A binding site made largely of leucine, phenylalanine and alanine offers few polar handles, so a binder has to recognize it mostly by covering nonpolar surface with side chains of suitable shape. That was the problem posed by this mainly helical site on a MerR family transcriptional regulator from Aurantimonas, and the binder was a nanobody. All structures and binding changes described here were computed, and none was confirmed by measurement.

Target sequence, possibly a single domain of the protein: MNLAIGDLSRRTGVKIPTIRYYEEIGLLPAPPRSAGNRRLYGEAHLRRLGFVRHARELGFDIEAIRELLDLAGHPTRPCAKADEIATAHLADIDRKRSEEHTS

Starting nanobody: QVQLQESGGGLVQAGGSLRLSCAASGSTSGISFMGWYRQAPGKEREFVAGIIGGGTLNYADSVKGRFTISRDNDTVYLQMNSLKPEDTAVYYCAALRVSSARGVELTLYWGQGTQVTVSS

Predicted structure:
């Protein structure tokens, strides 16, 4: 199974910027690339993203989800470079979320 | 397969305390989370507090500083201090099993609930 990010988004109901954020902070493993440098998502990405979405719906924050994944044998601790990317990307996501909460 | 039994609910005056307990039984290996949710009449069920298997504690903002969660093996406790009428709800114990047999999979178990009523 090789999915583009748009297909992954449609199947999981998770928006593309959120998928990219989860990848950048290590919650979703980095996908392999095609010869054309396109991300190739597989069944493991589908299952992981579905897990994360369900846990978020139950009220778990990101760090709680990391602990659940660590206990299941799927560690997700980001490296220093991933933290730098996540900080920049998180500012963009927070702006979008603030717009959602405006009445 | 997993049975959750709550106890400790009841009627208490505002400012008072209650201690809830939830014992898990049955096939309890692999339970990665135990915690509490609550549902007031006409409202959606909301998260209160929980413990992830390594001891990571989580609290809803509305209960921080007043409620304390703890776990002893397959029993989870919720110490509720400085109770307010707004804490009136049915409190449900929840347990989560995370399975890795076919990738990552969640199974959620609920107790029957215990009524907590805080009078003014």
């Amino acid at each position: 199974m090789n999915l583009a990010i748009g297909d992954l988004s449609r199947r999981t109901g998770v928006k593309i910027p959120t998928i990219r954020y989860y990848e950048e902070i290590g919650l979703l493993p980095a996908p392999p690339r095609s010869a054309g440098n396109r991300r190739l998502y597989g069944e493991a990405h589908l299952r992981r993203l579905g897990f994360v979405r369900h846990a978020r719906e139950l009220g778990f924050d990101i760090e709680a989800i990391r602990e659940l994944l660590d206990l299941a044998g799927h560690p997700t601790r980001p490296c220093a470079k991933a933290d730098e990317i996540a900080t920049a990307h998180l500012a963009d996501i927070d702006r979008k979320r603030s717009e959602e909460h405006t009445s | 397969q997993v049975q959750l039994q709550e106890s400790g609910g009841g009627l208490v005056q505002a400012g008072g305390s209650l201690r809830l307990s939830c014992a898990a039984s049955g096939s309890t290996s692999g339970i990665s989370f135990m915690g509490w949710y609550r549902q007031a009449p006409g409202k959606e069920r909301e998260f209160v507090a929980g413990i992830i298997g390594g001891g990571t504690l989580n609290y809803a903002d509305s209960v921080k500083g007043r409620f304390t969660i703890s776990r002893d093996n397959d029993t989870v406790y919720l110490q509720m201090n400085s109770l307010k009428p707004e804490d009136t709800a049915v409190y449900y114990c929840a347990a989560l099993r995370v399975s890795s047999a076919r990738g990552v999979e969640l199974t959620l178990y609920w107790g029957q609930g215990t009524q907590v009523t805080v009078s003014s």

Residues are numbered sequentially along each chain, without an antibody numbering scheme. In the starting model, the nanobody's Phe33 (CDR1), Ile52 (CDR2) and Leu96 (CDR3) gathered around Phe60, a loop residue of the target. Val98, Val104 and Leu106, all in CDR3, met the target's helical Phe51. Framework Tyr37 hydrogen-bonded to the backbone of target Leu58, and the backbone of CDR3 Arg102 did so to target Arg47. Each round was compared with the template, meaning the best design up to then, initially this one.

Round 1 changed Ile52 to Trp in CDR2 and Gly103 to Ser in CDR3, a pair expected to reduce affinity sharply. Ile52 had rested against the target's Phe60, Ala64, Glu67 and Leu68, while Gly103 had no consistent partner. The variant could not be placed on the target with confidence. The indole may have been too bulky, or the loop may have needed glycine's backbone freedom. Neither change was kept.

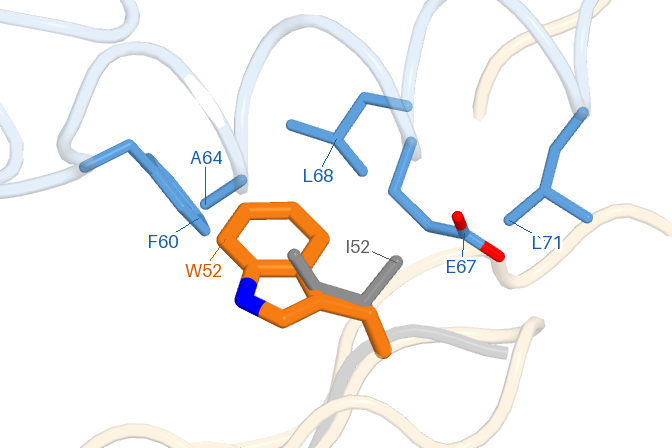
Ile52 to Trp, overlaid on the earlier pose near target Phe60, Ala64, Glu67, Leu68 and Leu71, with the old side chain gray, the new one orange and target residues blue. These views use one predicted model apiece and draw its polar contacts as dashes; only those that persist from model to model count as bonds in the text.

Round 2 combined Phe33 to Trp in CDR1 with Leu96 to Tyr in CDR3, and the calculation disfavored it. Both original side chains had touched target Phe60, and Leu96 had also reached Leu58. No reliable binding geometry emerged afterward. Enlarging two residues that shared a partner may have crowded it, and the template stood.

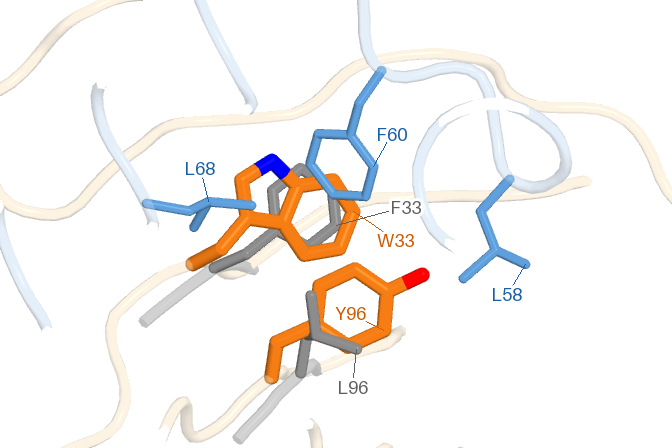
Phe33 to Trp and Leu96 to Tyr, with target Leu58, Phe60 and Leu68.

Round 3 changed Val98 to Ala and Leu106 to Met, both in CDR3, and was computed to be favorable. Ala98 kept valine's contact with target Phe51 but gave up Ala72. Met106 retained leucine's partners, Phe51 and His54, and extended to Ala55 and Leu58. The nanobody's Thr56 also came against target Glu67. A flexible, unbranched methionine plausibly followed the helix surface better, although the credit could not be divided between the changes. Both entered the template.

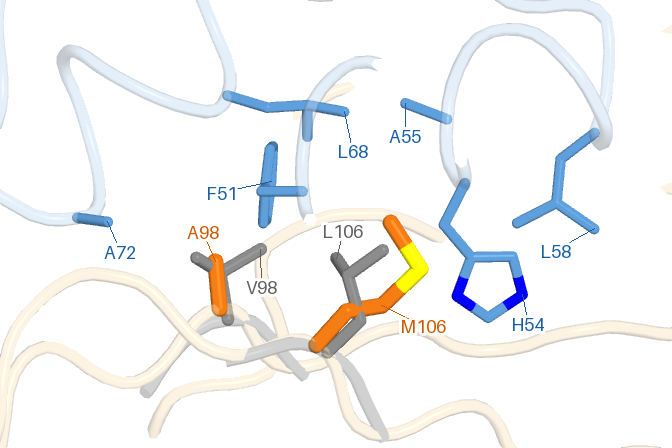
Val98 to Ala and Leu106 to Met, with target Phe51, His54, Ala55, Leu58, Leu68 and Ala72.

Round 4, Arg102 to Gly in CDR3, was expected to hurt binding. The arginine had lain against target Arg47 despite their shared positive charge. Glycine preserved the backbone hydrogen bond but lost the side-chain packing, and Thr56 parted from target Glu67. The long side chain apparently contributed more than the repulsion cost, or glycine loosened the loop. Arg102 stayed.

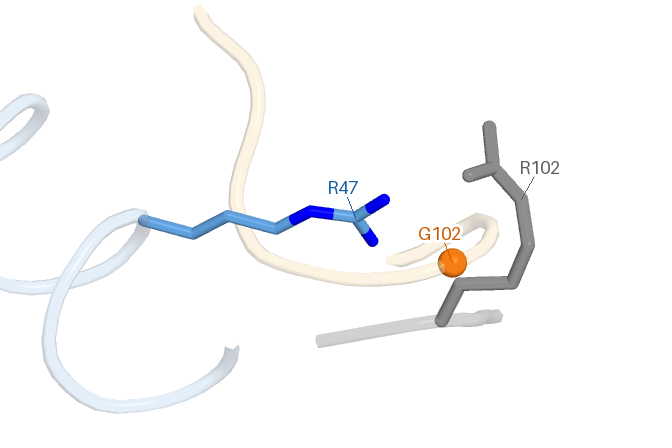
Arg102 to Gly, beside target Arg47.

In round 5, Gly53 to Leu in CDR2 and Met106 to Ala in CDR3 were together strongly disfavored by the calculation. Gly53 had only grazed target Leu71, whereas Met106 had spanned Phe51, His54, Ala55 and Leu58. The variant's position on the target was uncertain. Alanine is too short to cover that stretch, and leucine may not have fitted in place of glycine, so either could have been responsible. Both were dropped.

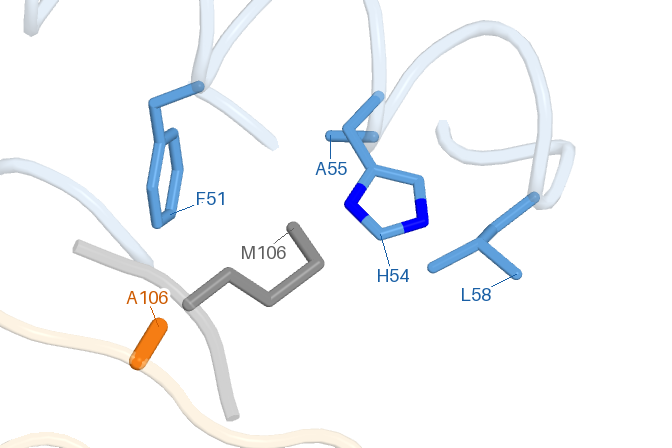
Met106 to Ala, superimposed on the earlier pose with target Phe51, His54, Ala55 and Leu58.

Round 6 changed Ser32 to Tyr in CDR1, which was expected to hurt considerably. The small serine had sat against target Leu71, and with tyrosine no dependable complex was obtained. An aromatic ring can suit a leucine neighbor, but here there was probably too little room for one. The template kept serine.

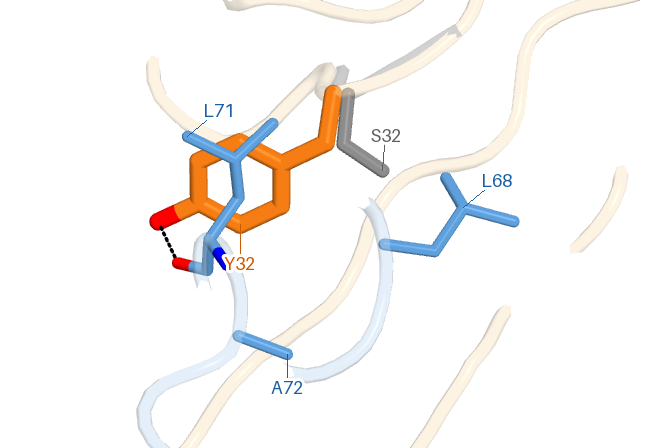
Ser32 to Tyr, with target Leu68, Leu71 and Ala72.

Round 7 paired Arg102 to Trp with Gly103 to Glu in CDR3 and was computed to be highly unfavorable. Arg102 had supplied packing and a backbone hydrogen bond to target Arg47, and Gly103 had brushed Arg47 and His74. Glutamate might in principle complement Arg47, but the variant had no trustworthy placement in which to check this. Added bulk or lost flexibility may have disturbed the loop, and the pair was discarded.

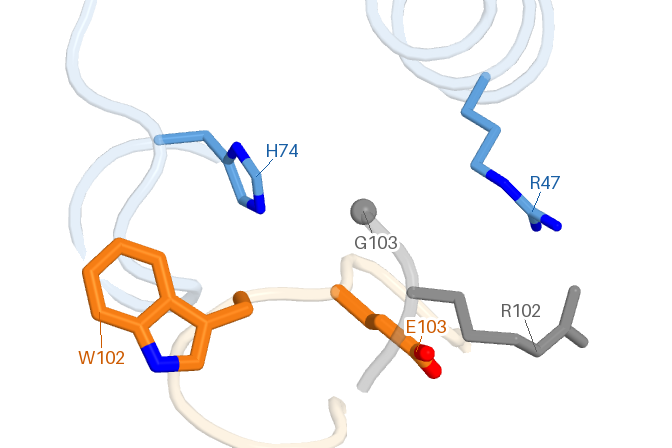
Arg102 to Trp and Gly103 to Glu, overlaid on the earlier pose near target Arg47 and His74.

Round 8, Leu96 to Ile in CDR3, was expected to enhance affinity. Leucine in the template and isoleucine in the variant both touched target Phe60, so the contacts did not explain the gain. Moving the branch closer to the backbone may have refined the fit or steadied the base of the loop. Ile96 was carried forward.

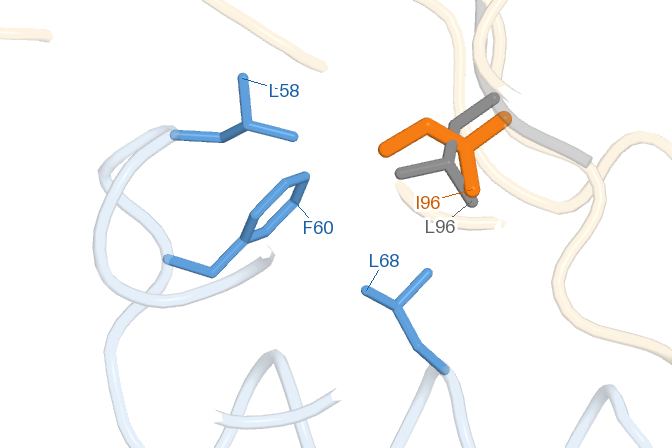
Leu96 to Ile, with target Leu58, Phe60 and Leu68.

Round 9 changed Phe33 to Tyr in CDR1 and Ile96 to Phe in CDR3, and the calculation disfavored this heavily. Tyr33 remained on target Phe60. Phe96 reached beyond Phe60 to Phe51, Leu58 and Leu68, while Ser32 lost target Leu71. Broader contact did not mean a better predicted fit: the new ring may have wedged the surfaces apart, or the tyrosine hydroxyl may have been poorly accommodated. The template was unchanged.

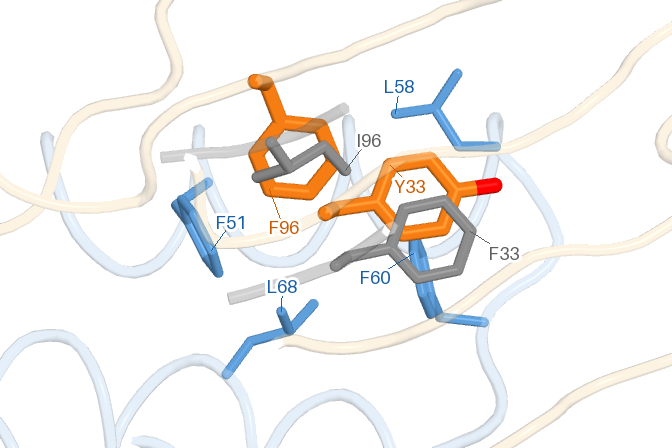
Phe33 to Tyr and Ile96 to Phe, with target Phe51, Leu58, Phe60 and Leu68.

Round 10 made Phe33 to Trp alone, and it was expected to reduce affinity greatly. Tryptophan still met target Phe60, but the nanobody shifted. Tyr37 and Met106 lost their packing against target Leu58, and Ile52 left Phe60. The larger ring seemed to keep its own contact at its neighbors' expense, and Phe33 was retained.

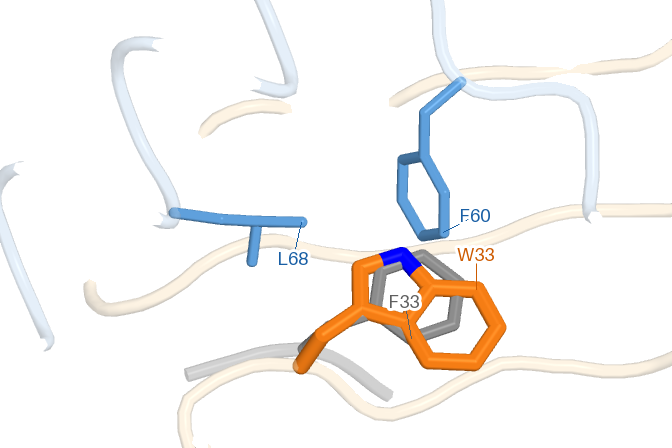
Phe33 to Trp, with target Phe60 and Leu68.

In round 11, Phe33 to Trp was accompanied by Gly54 to Thr in CDR2, and the combination was computed to be unfavorable. Trp33 again touched target Phe60, and again Tyr37 lost its packing on Leu58 and Ile52 on Phe60. Position 54 of the nanobody had no lasting target contact as either residue, so the contacts did not show why the penalty was milder than with tryptophan alone. Neither change was adopted.

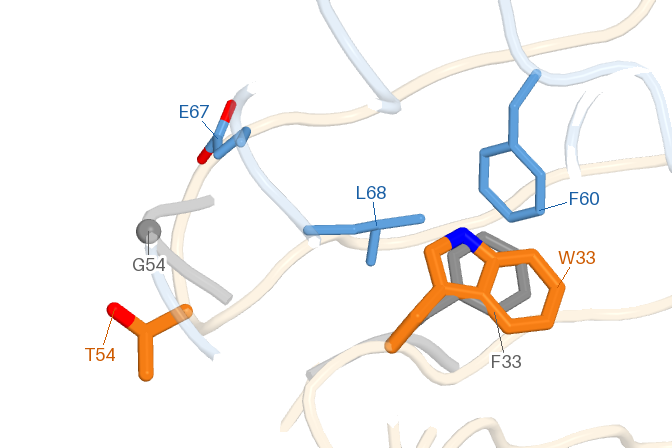
Phe33 to Trp and Gly54 to Thr, with target Phe60, Glu67 and Leu68.

Round 12, Ser32 to Met in CDR1, was strongly disfavored by the calculation. Methionine kept target Leu71 and added Phe51 and Leu68, but the binder moved, taking Ala98 off Phe51 and Met106 off Ala55 and Leu58. The longer side chain appeared to compete with CDR3 for the same surface. Together with the tyrosine result, this suggested limited space at position 32, and serine remained.

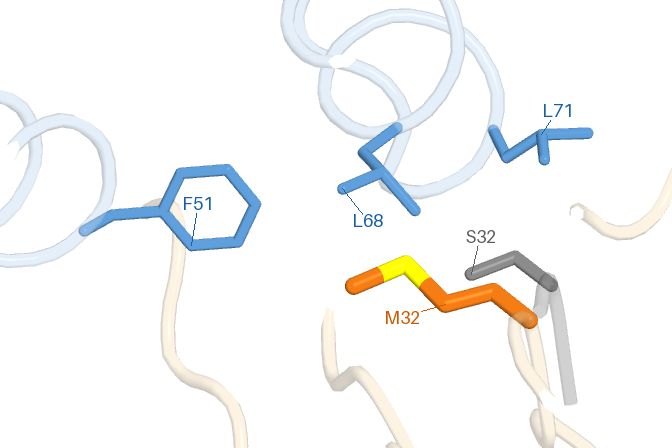
Ser32 to Met, with target Phe51, Leu68 and Leu71.

Round 13 changed Gly30 to Arg in CDR1 and was expected to hurt badly. Neither residue engaged the target consistently, though Met106 lost target Leu58. The contacts hardly accounted for so large an effect, which may have arisen from the shape of CDR1. The glycine was kept.

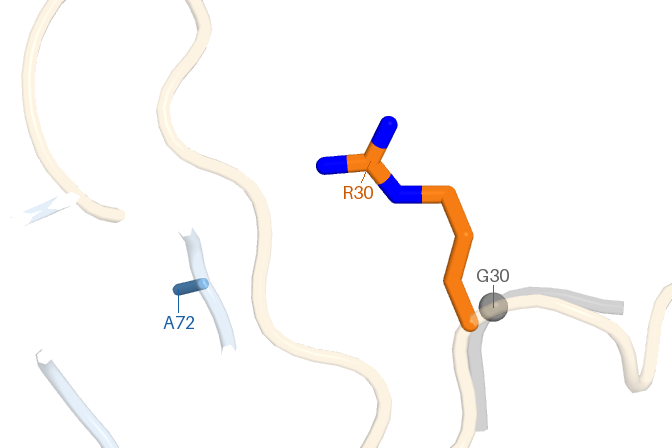
Gly30 to Arg, with target Ala72.

For round 14, Met106 to Phe in CDR3, the computed effect was very unfavorable. The ring held target Phe51 but exchanged His54, Ala55 and Leu58 for Leu68, Leu69 and Ala72 as the nanobody repositioned. Val104 gained a backbone hydrogen bond to target His74 and Leu108 met His54, but both Ala98 and Val104 lost Phe51. A rigid ring seemingly could not lie where methionine had, and Met106 stayed.

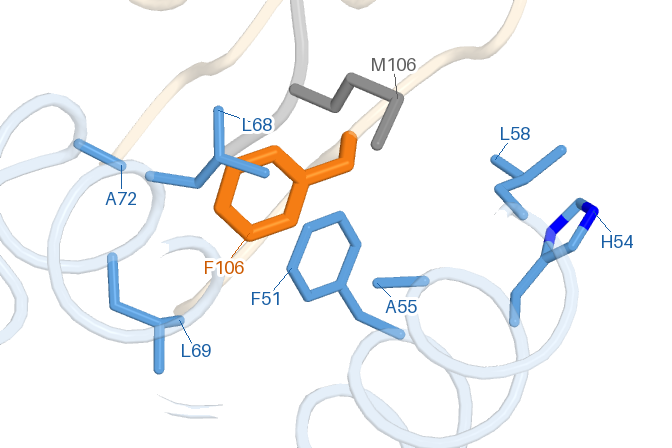
Met106 to Phe, with target Phe51, His54, Ala55, Leu58, Leu68, Leu69 and Ala72.

Round 15 changed Ile52 to Phe in CDR2 and Leu108 to Val in CDR3, which together were expected to help. Phe52 preserved isoleucine's contacts with target Phe60, Ala64, Glu67 and Leu68 and added Leu71. The shorter Val108 only skimmed target Leu58, and Met106 lost that contact. A phenyl ring may have filled this patch without the bulk of the earlier tryptophan, but neither change was tested alone. The pair joined the template.

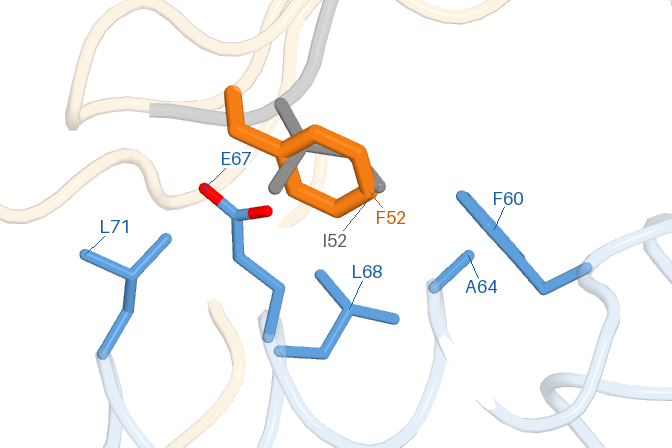
Ile52 to Phe, with target Phe60, Ala64, Glu67, Leu68 and Leu71.

Round 16, Arg102 to Lys in CDR3, was computed to be about neutral. Lysine lay against target Arg47 as arginine had, and made a backbone hydrogen bond to it that the current template lacked. Either long, flexible side chain appeared to serve, so Arg102 was left in place.

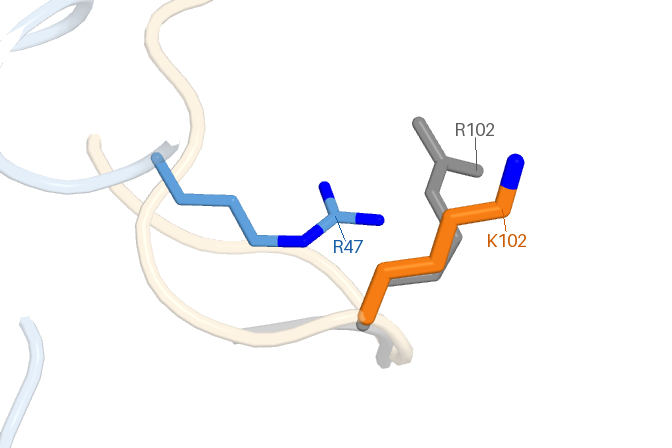
Arg102 to Lys, beside target Arg47.

The best design overall came from round 15 and carried Ile52 to Phe, Leu96 to Ile, Val98 to Ala, Leu106 to Met and Leu108 to Val. The calculation favored it strongly over the start, with moderate confidence in the modelled interface.

Final nanobody: QVQLQESGGGLVQAGGSLRLSCAASGSTSGISFMGWYRQAPGKEREFVAGIFGGGTLNYADSVKGRFTISRDNDTVYLQMNSLKPEDTAVYYCAAIRASSARGVEMTVYWGQGTQVTVSS

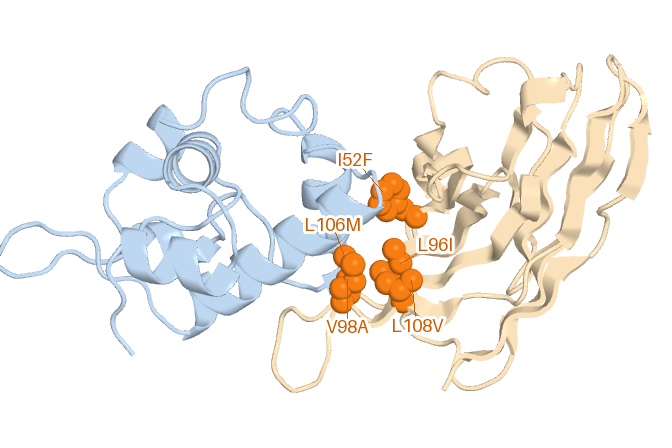
The whole final complex, with the target pale blue, the nanobody pale orange and side chains that differ from the start as orange spheres.

For this target, the predictions favored closely fitted nonpolar side chains around its Phe60 and Phe51. Phe60 was best served by phenylalanine at binder position 33, isoleucine at 96 and phenylalanine at 52, which also covered the neighboring helix. Phe51 was best served by a small Ala98, Val104 and a flexible Met106, although Phe52, Ala98 and Met106 were each introduced as part of a pair. At the margins, the favored design used a small Ser32 against target Leu71, Tyr37 and Trp110 against Leu58, a Thr56 hydrogen bond to Glu67, and a long side chain at 102, arginine or lysine, against Arg47.

The predictions argued against bulk at binder position 32, tryptophan at 33, phenylalanine at 106, glycine at 102 and arginine at 30. Aromatics at 96, tyrosine at 33, tryptophan at 52 or 102, alanine at 106 and replacements of Gly53, Gly54 or Gly103 appeared only in disfavored pairs, so they warrant caution without individual blame. Extra contacts were generally disfavored when a larger side chain gained them by displacing its neighbors from the target.